# Side-chain replacements in a nanobody against a Steinernema protein

The target is the USP8 dimerisation domain-containing protein from Steinernema.

Target sequence: MNSDVLIVLNPKVRFEQLVAKSTVNVQLHPSMPLMRLIDALCLMKRLYEEYFEARNLEYAYMYGMRILSVSKAVVSRQDYCSSMTHIIENKILSKEFYAQMEQIRDAINHTYAKEAELLSKNMQERREQLLSATVSPESEHA

Starting nanobody, numbered sequentially along the chain: QVQLVESGGGLVQAEGSLRLSCLVSGDPFDNFWYGWYRQAPGKQREFVARIIGPTLKDYADSVRGRFTISKDNSKKTLYLQMGSLQPEDTAVYYCRLPLVGSYWGQGTQVTVSS

Backbone model:
Amino acid sequence: MNSDVLIVLNPKVRFEQLVAKSTVNVQLHPSMPLMRLIDALCLMKRLYEEYFEARNLEYAYMYGMRILSVSKAVVSRQDYCSSMTHIIENKILSKEFYAQMEQIRDAINHTYAKEAELLSKNMQERREQLLSATVSPESEHA
Amino acid sequence: QVQLVESGGGLVQAEGSLRLSCLVSGDPFDNFWYGWYRQAPGKQREFVARIIGPTLKDYADSVRGRFTISKDNSKKTLYLQMGSLQPEDTAVYYCRLPLVGSYWGQGTQVTVSS
């Protein structure tokens, strides 16, 4: 059985793999200017929105999770100040972004579950055909 | 890889208080999106509270002003302080990383008697 087929049959594992791809630790040089990180977040947010509008939900999820990781690094910086809270809270990590990310997560999990169900049904139908062929010796083996 | 273990539920009289705890393992430390959800008998799970980053907290309207979400990064523990409890708050309560969690644990039962 192809390893891709095994993953599709297991929506929980499939989603765990997407999470793993999406939560790679971001290592940022301490001397990188904070405004350059904020500019990168704005660019990543635009890419996220493009993927979301294109219904490329796995890529939208990956970029959304990376936005969260970089935002955490930004707010952990010693030079981060309260005047930057507006950018992070209102532009990057808005309530709309949260709602979209939950919708994306649910849509991906729904899709994975549906694809597992369809594949499982197709495999069960093939198994039943093979059993019928075995009971009727003139039938073709699969 | 990430595990979330809820505790602190129990039986409490109306107007009482409880504090729920959620131990997070497998995710070293972060200020990512954490949430509490609950499921009452015969109902769908519903959002209760979330904390994102260092400053953003949000609550369901039914609990706003009564519940407080917080986090202790050194103990890797998420908290839900529940005050002014009512029988309608009776549910199994779950913590979650909402974006990474397709998993629901056993939860912790909260029962509010009148």

Every structure and binding outcome here comes from computation rather than experiment.

## W to F at position 33

The first variant replaces W with F at position 33 in CDR1, where the tryptophan lies against the target's helical Y98, M101 and E102. With this replacement, the binder is predicted to hold the target more loosely, so the starting design remains the parent, the best design so far. No reliable pose emerges, but the smaller ring probably covers too little of this helix.

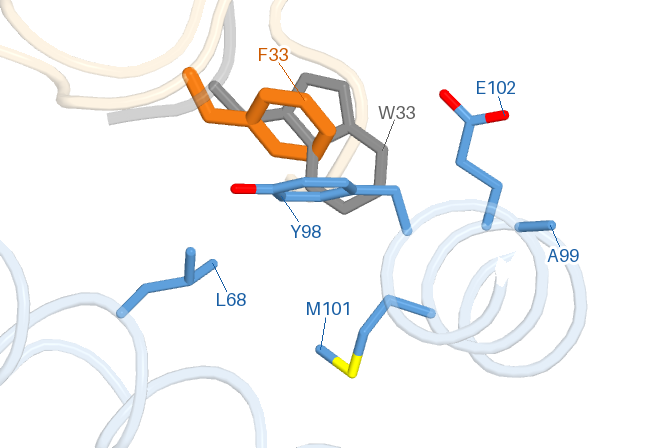
W to F at position 33, with the old side chain gray, the new one orange, and target residues including Y98, M101 and E102 blue. Dashes in these pictures mark polar contacts in a single prediction; the text follows the consensus of the predictions, so the two can differ.

## R to Q at position 50, L to F at position 99

In CDR2, R50 forms a salt bridge with target E102. In CDR3, L99 touches target M65 and M101 and makes a backbone hydrogen bond to Y61. Computationally, the binder carrying both replacements compares unfavorably with the parent and is dropped. Its pose is uncertain, and either the lost charge or the bulkier ring could be responsible.

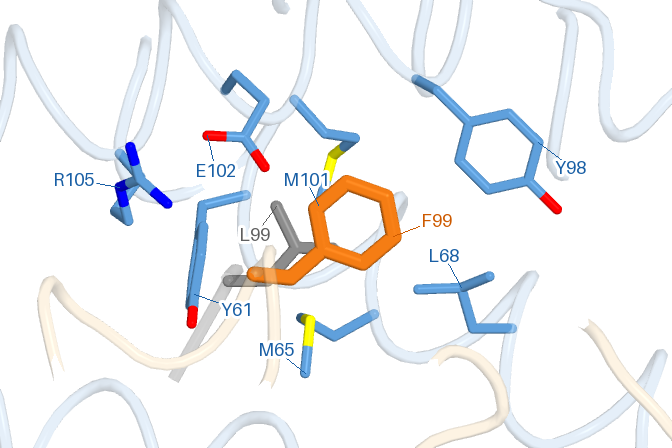
L to F at position 99, among target Y61, M65, L68 and M101.

## S to Y at position 102

S102 in CDR3 only grazes target K12 and N109. The prediction classes its replacement by tyrosine as affinity-enhancing, and this variant becomes the parent. The ring rests against target P11, K12, F15 and N109, apparently covering surface that serine is too short to use.

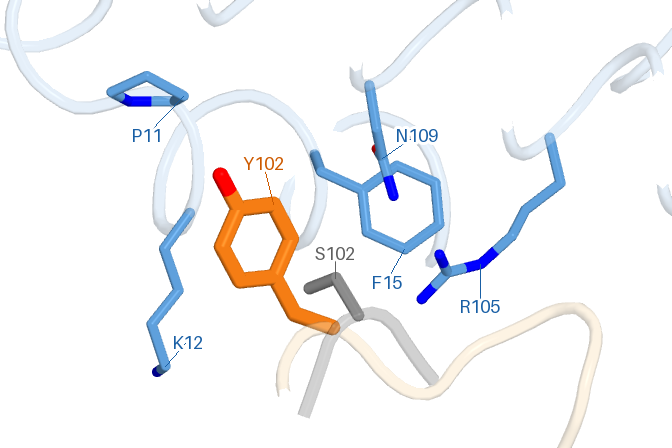
S to Y at position 102, beside target P11, K12, F15 and N109.

## I to V at position 52, Y to D at position 102

I52 in CDR2 touches target Y98, while the binder's Y102 covers the patch around target F15. Once both are replaced, the binder is expected to bind much as before, and the parent stays.

The pose shifts, however. V52 reaches target L68 as well as Y98, and D102 forms a salt bridge with target R105, close to the like-charged D106. The binder's G101 loses its backbone hydrogen bond to R105. The gains plausibly just offset the losses.

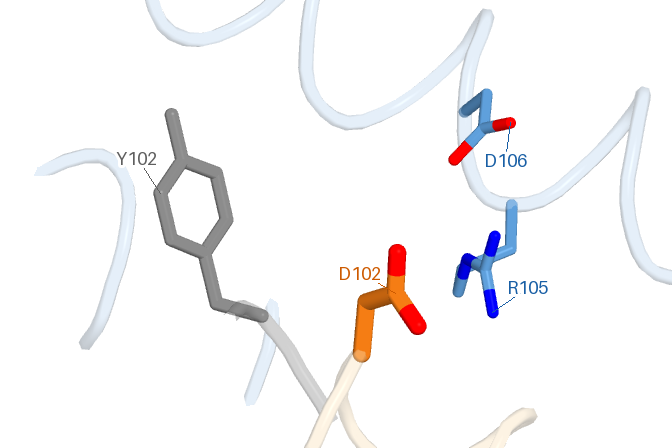
Y to D at position 102 near target R105 and D106, with the old binder laid onto the new pose.

## R to I at position 96, Y to F at position 102

R96 in CDR3 sits near the like-charged target R105, and Y102 still lies against target P11, K12, F15 and N109. In the calculation, the double replacement binds far less favorably than the parent and is discarded. Removing a repulsion sounds helpful, but there is no dependable pose to explain the result or apportion blame.

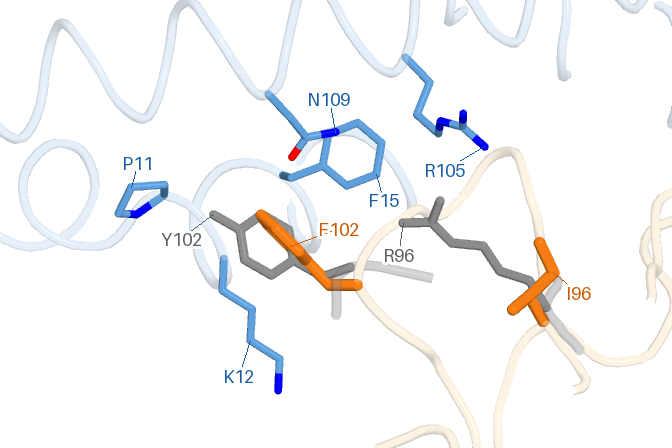
R to I at position 96 and Y to F at position 102, with target K12, F15, R105 and N109.

## R to Y at position 50, G to W at position 101, Y to W at position 102

In the parent, R50 touches target Y98 and pairs with E102, G101 makes its backbone hydrogen bond to target R105, and Y102 occupies the F15 patch. This variant is predicted to be strongly affinity-reducing, and the parent is kept. No clear binding mode is found. Three large rings may simply not fit, particularly where glycine has no side chain to accommodate.

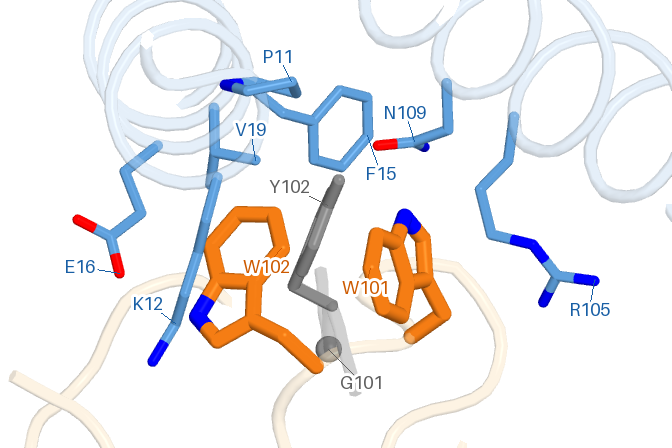
G to W at position 101 and Y to W at position 102, with target F15, E16, V19 and R105.

## F to S at position 32, I to V at position 52, Y to D at position 102

F32 in CDR1 lies against target L68, K72 and L93, I52 against target Y98, and Y102 against the F15 patch. With all three replaced, the binder is predicted to bind more tightly, and it becomes the parent.

S32 makes no lasting contact. The pose shifts, with V52 again reaching target L68 and D102 pairing with R105, while the binder's R96 gains a salt bridge to target E102. The replacements at 52 and 102 are neutral as a pair, so serine makes the difference in this background. Perhaps removing the ring lets the rest of the binder settle better.

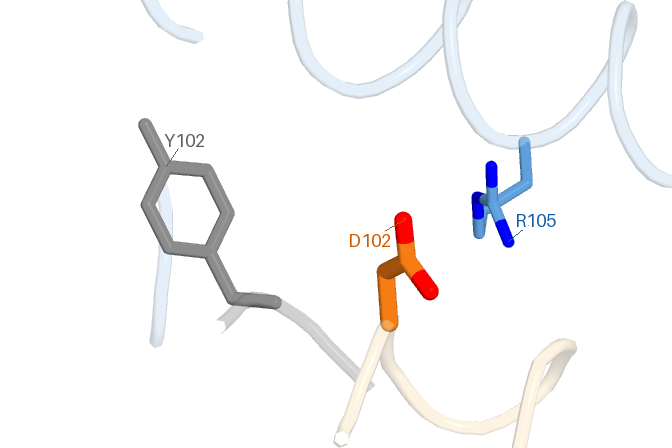
Y to D at position 102 beside target R105, with the old binder laid onto the new pose.

## T to R at position 55, V to T at position 100

T55 in CDR2 scarcely reaches target V75, and V100 in CDR3 rests on target V19. Computationally, the binder carrying both replacements compares favorably with the parent and takes its place.

R55 lies along target V75 and hydrogen-bonds to its backbone, while T100 keeps the V19 contact. Arginine suits the exposed carbonyls at a helix end, which may explain the gain, although the two replacements are not separated here.

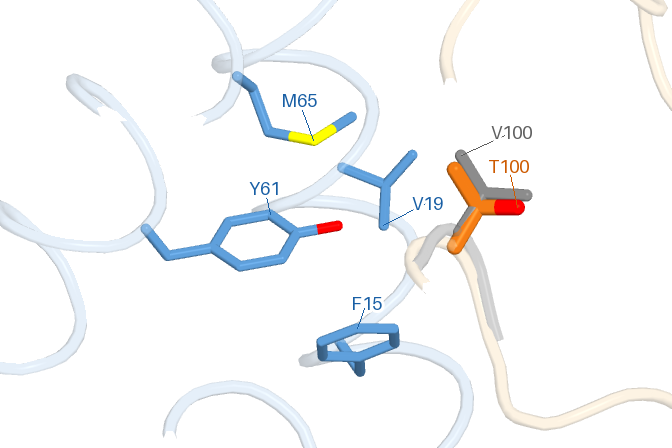
V to T at position 100, among target F15, V19, Y61 and M65.

## D to Y at position 30, G to L at position 53

D30 in CDR1 makes a backbone hydrogen bond to target K72, which G53 in CDR2 only brushes. The modelled effect is affinity-reducing, so neither replacement is kept.

Y30 hardly engages the target. L53 meets target K72 and V75, but the binder's R55 loses its hydrogen bond to V75, and V52 loses target L68. The leucine may gain contacts at its neighbors' expense, though losing the D30 bond could matter as much.

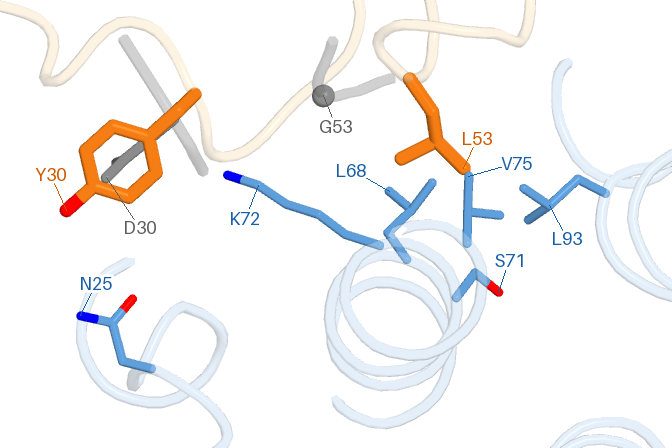
D to Y at position 30 and G to L at position 53, with target N25, K72 and V75.

## L to F at position 99

L99 sits against target M65 and M101, with its backbone bonded to Y61. With phenylalanine as the only change, the binder is predicted to bind more loosely, and leucine stays.

The ring keeps those contacts and adds target L68, Y98 and E102. Elsewhere some contacts form, but the binder's N31, V52 and R55 lose packing against target T23, L68 and V75, respectively. The site seems to accept a larger hydrophobe only by disturbing the fit of the other loops.

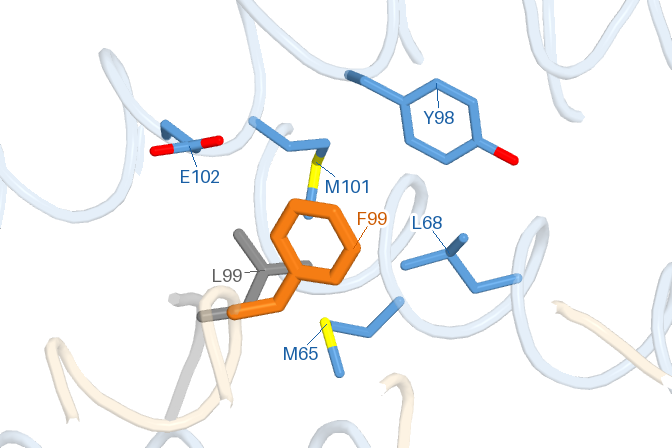
L to F at position 99, with target M65, L68, Y98, M101 and E102.

## N to Y at position 31, P to G at position 98, G to R at position 101

N31 in CDR1 touches target T23. In CDR3, P98 makes a backbone hydrogen bond to target R105, and G101 skims F15 and R105. Computed binding for this variant is far poorer than for the parent, which is retained.

Y31 loses target T23, R101 finds little to hold, and G98 keeps the backbone bond. Glycine may loosen a loop that proline stiffens, and arginine brings positive charge toward target R105, but neither effect is isolated.

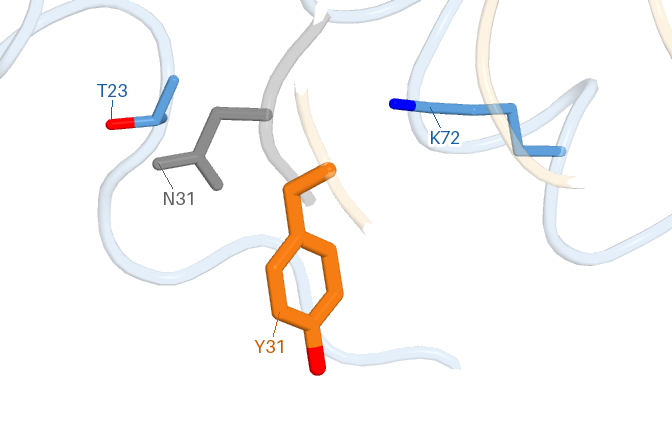
N to Y at position 31, with target T23 and K72.

## G to W at position 53, P to E at position 54, T to V at position 100

G53 makes only glancing contact with target K72, its neighbor P54 has no steady partner, and T100 touches target V19. The prediction classes this variant as affinity-neutral, so the parent stands.

W53 spreads over target L68, S71, K72, V75 and L93, while E54 stays unengaged and V100 retains V19. As with leucine at 53, the binder's V52 and L56 lose target L68 and V75, respectively, suggesting that bulk here merely exchanges contacts.

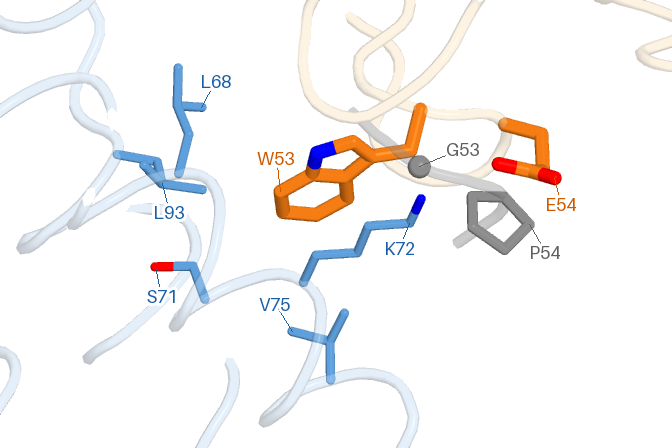
G to W at position 53 and P to E at position 54, with target L68, S71, K72, V75 and L93.

## G to S at position 53

G53, still at the fringe of target K72, is now replaced alone. With serine there, the binder is expected to bind more tightly, and this variant becomes the parent.

S53 rests against target K72, and the binder's L56 gains target L93. A small side chain probably fills the gap without displacing its neighbors, and it may also steady the loop.

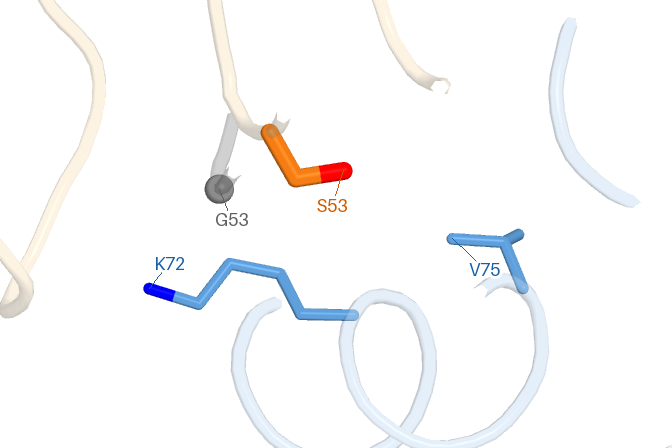
G to S at position 53, beside target K72 and V75.

## V to L at position 52, L to F at position 99, T to S at position 100

V52 now touches target L68, K72 and Y98. L99 lies against target Y61, M65 and M101, and T100 against V19. Computationally, the triple replacement compares very unfavorably with the parent and is dropped.

L52 keeps only target K72, S100 largely loses V19, and F99 exchanges M65 for L68, Y98 and E102. The binder's R55 also loses its bond to target V75. New polar contacts elsewhere apparently cannot make up for disturbed packing in both CDR2 and CDR3.

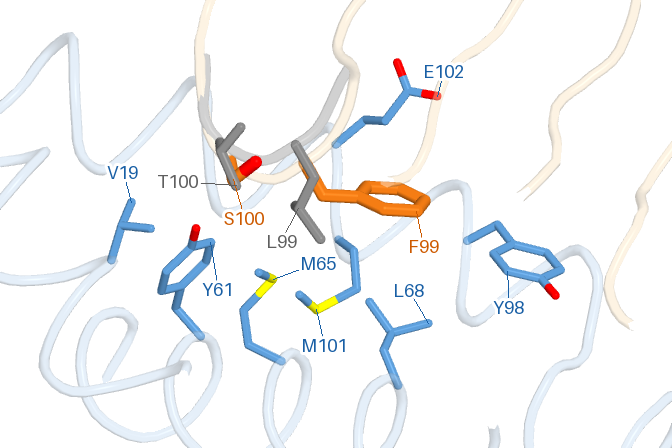
L to F at position 99 and T to S at position 100, with target V19, Y61, M65 and M101.

## S to T at position 53

S53 leans on target K72. Its replacement by threonine is modelled as affinity-neutral, and serine is retained. T53 keeps that contact, while the binder's L56 loses target S71 and L93. The extra methyl group seems to be tolerated without adding anything useful.

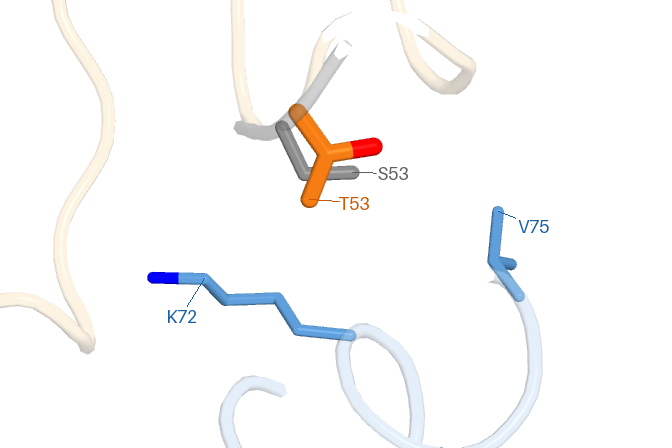
S to T at position 53, beside target K72 and V75.

## V to R at position 52

V52 sits among target L68, K72 and Y98. Once arginine is put there, the binder is predicted to bind much more loosely, so valine stays.

R52 hydrogen-bonds to the backbone of target L68, but loses Y98 and brings its charge close to K72. A long cation in a largely hydrophobic site beside a lysine probably costs far more than the bond returns.

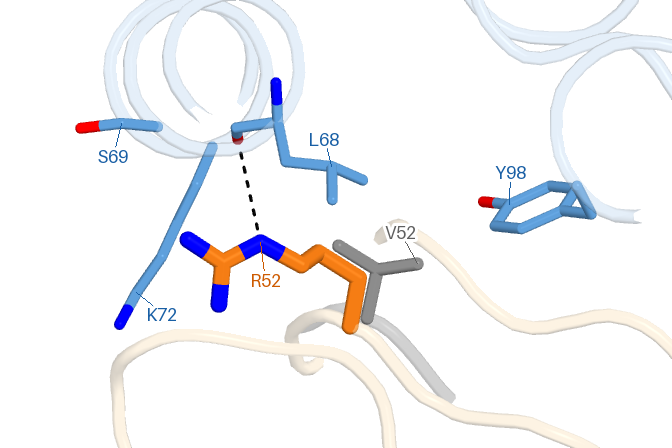
V to R at position 52, among target L68, S69, K72 and Y98.

## The replacements carried forward

The best design carries F to S at position 32, I to V at 52, G to S at 53, T to R at 55, V to T at 100 and S to D at 102. It is predicted to bind far better than the starting nanobody, with a confidently modelled interface.

Final sequence: QVQLVESGGGLVQAEGSLRLSCLVSGDPFDNSWYGWYRQAPGKQREFVARIVSPRLKDYADSVRGRFTISKDNSKKTLYLQMGSLQPEDTAVYYCRLPLTGDYWGQGTQVTVSS

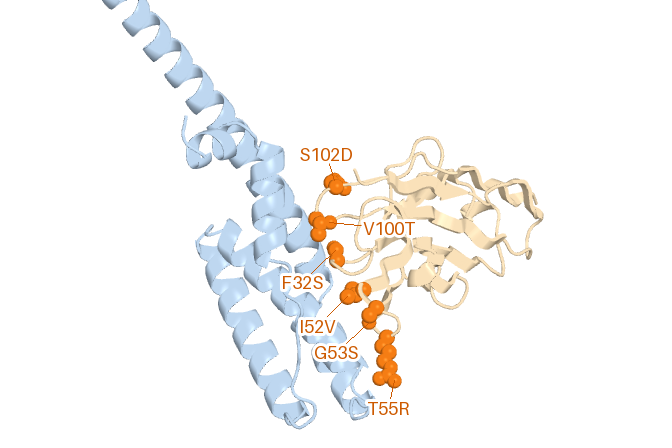
The final complex, with the target pale blue, the binder pale orange and the side chains that differ from the start as orange spheres.

Against this target, the predictions favor a closely fitted hydrophobic center. That means tryptophan at binder position 33 against target L68, Y98 and M101, a compact branched residue such as valine at 52, and leucine at 99 against target Y61, M65 and M101. Threonine or valine at 100 covers target V19, and leucine at 56 covers the surface around V75 and L93. Small residues are favored nearby, with serine at 32 and serine or threonine at 53.

Around that center, the favored design uses polar anchors. The binder's R55 bonds to the backbone of target V75 and R77, R96 pairs with target E102, and D102 pairs with target R105. Tyrosine at 102 offers an alternative on the F15 patch in the earlier pose. The binder's D30 and P98 add backbone bonds to target K72 and R105, respectively, and R50 rests on target Y98.

The predictions argue against arginine at 52 and phenylalanine at 33 or 99. Large residues at 101 and the loss of R50, R96 or P98 are also suspect, though these are tested only in combination. Extra bulk is worth avoiding wherever it gains contacts by displacing a neighbor's.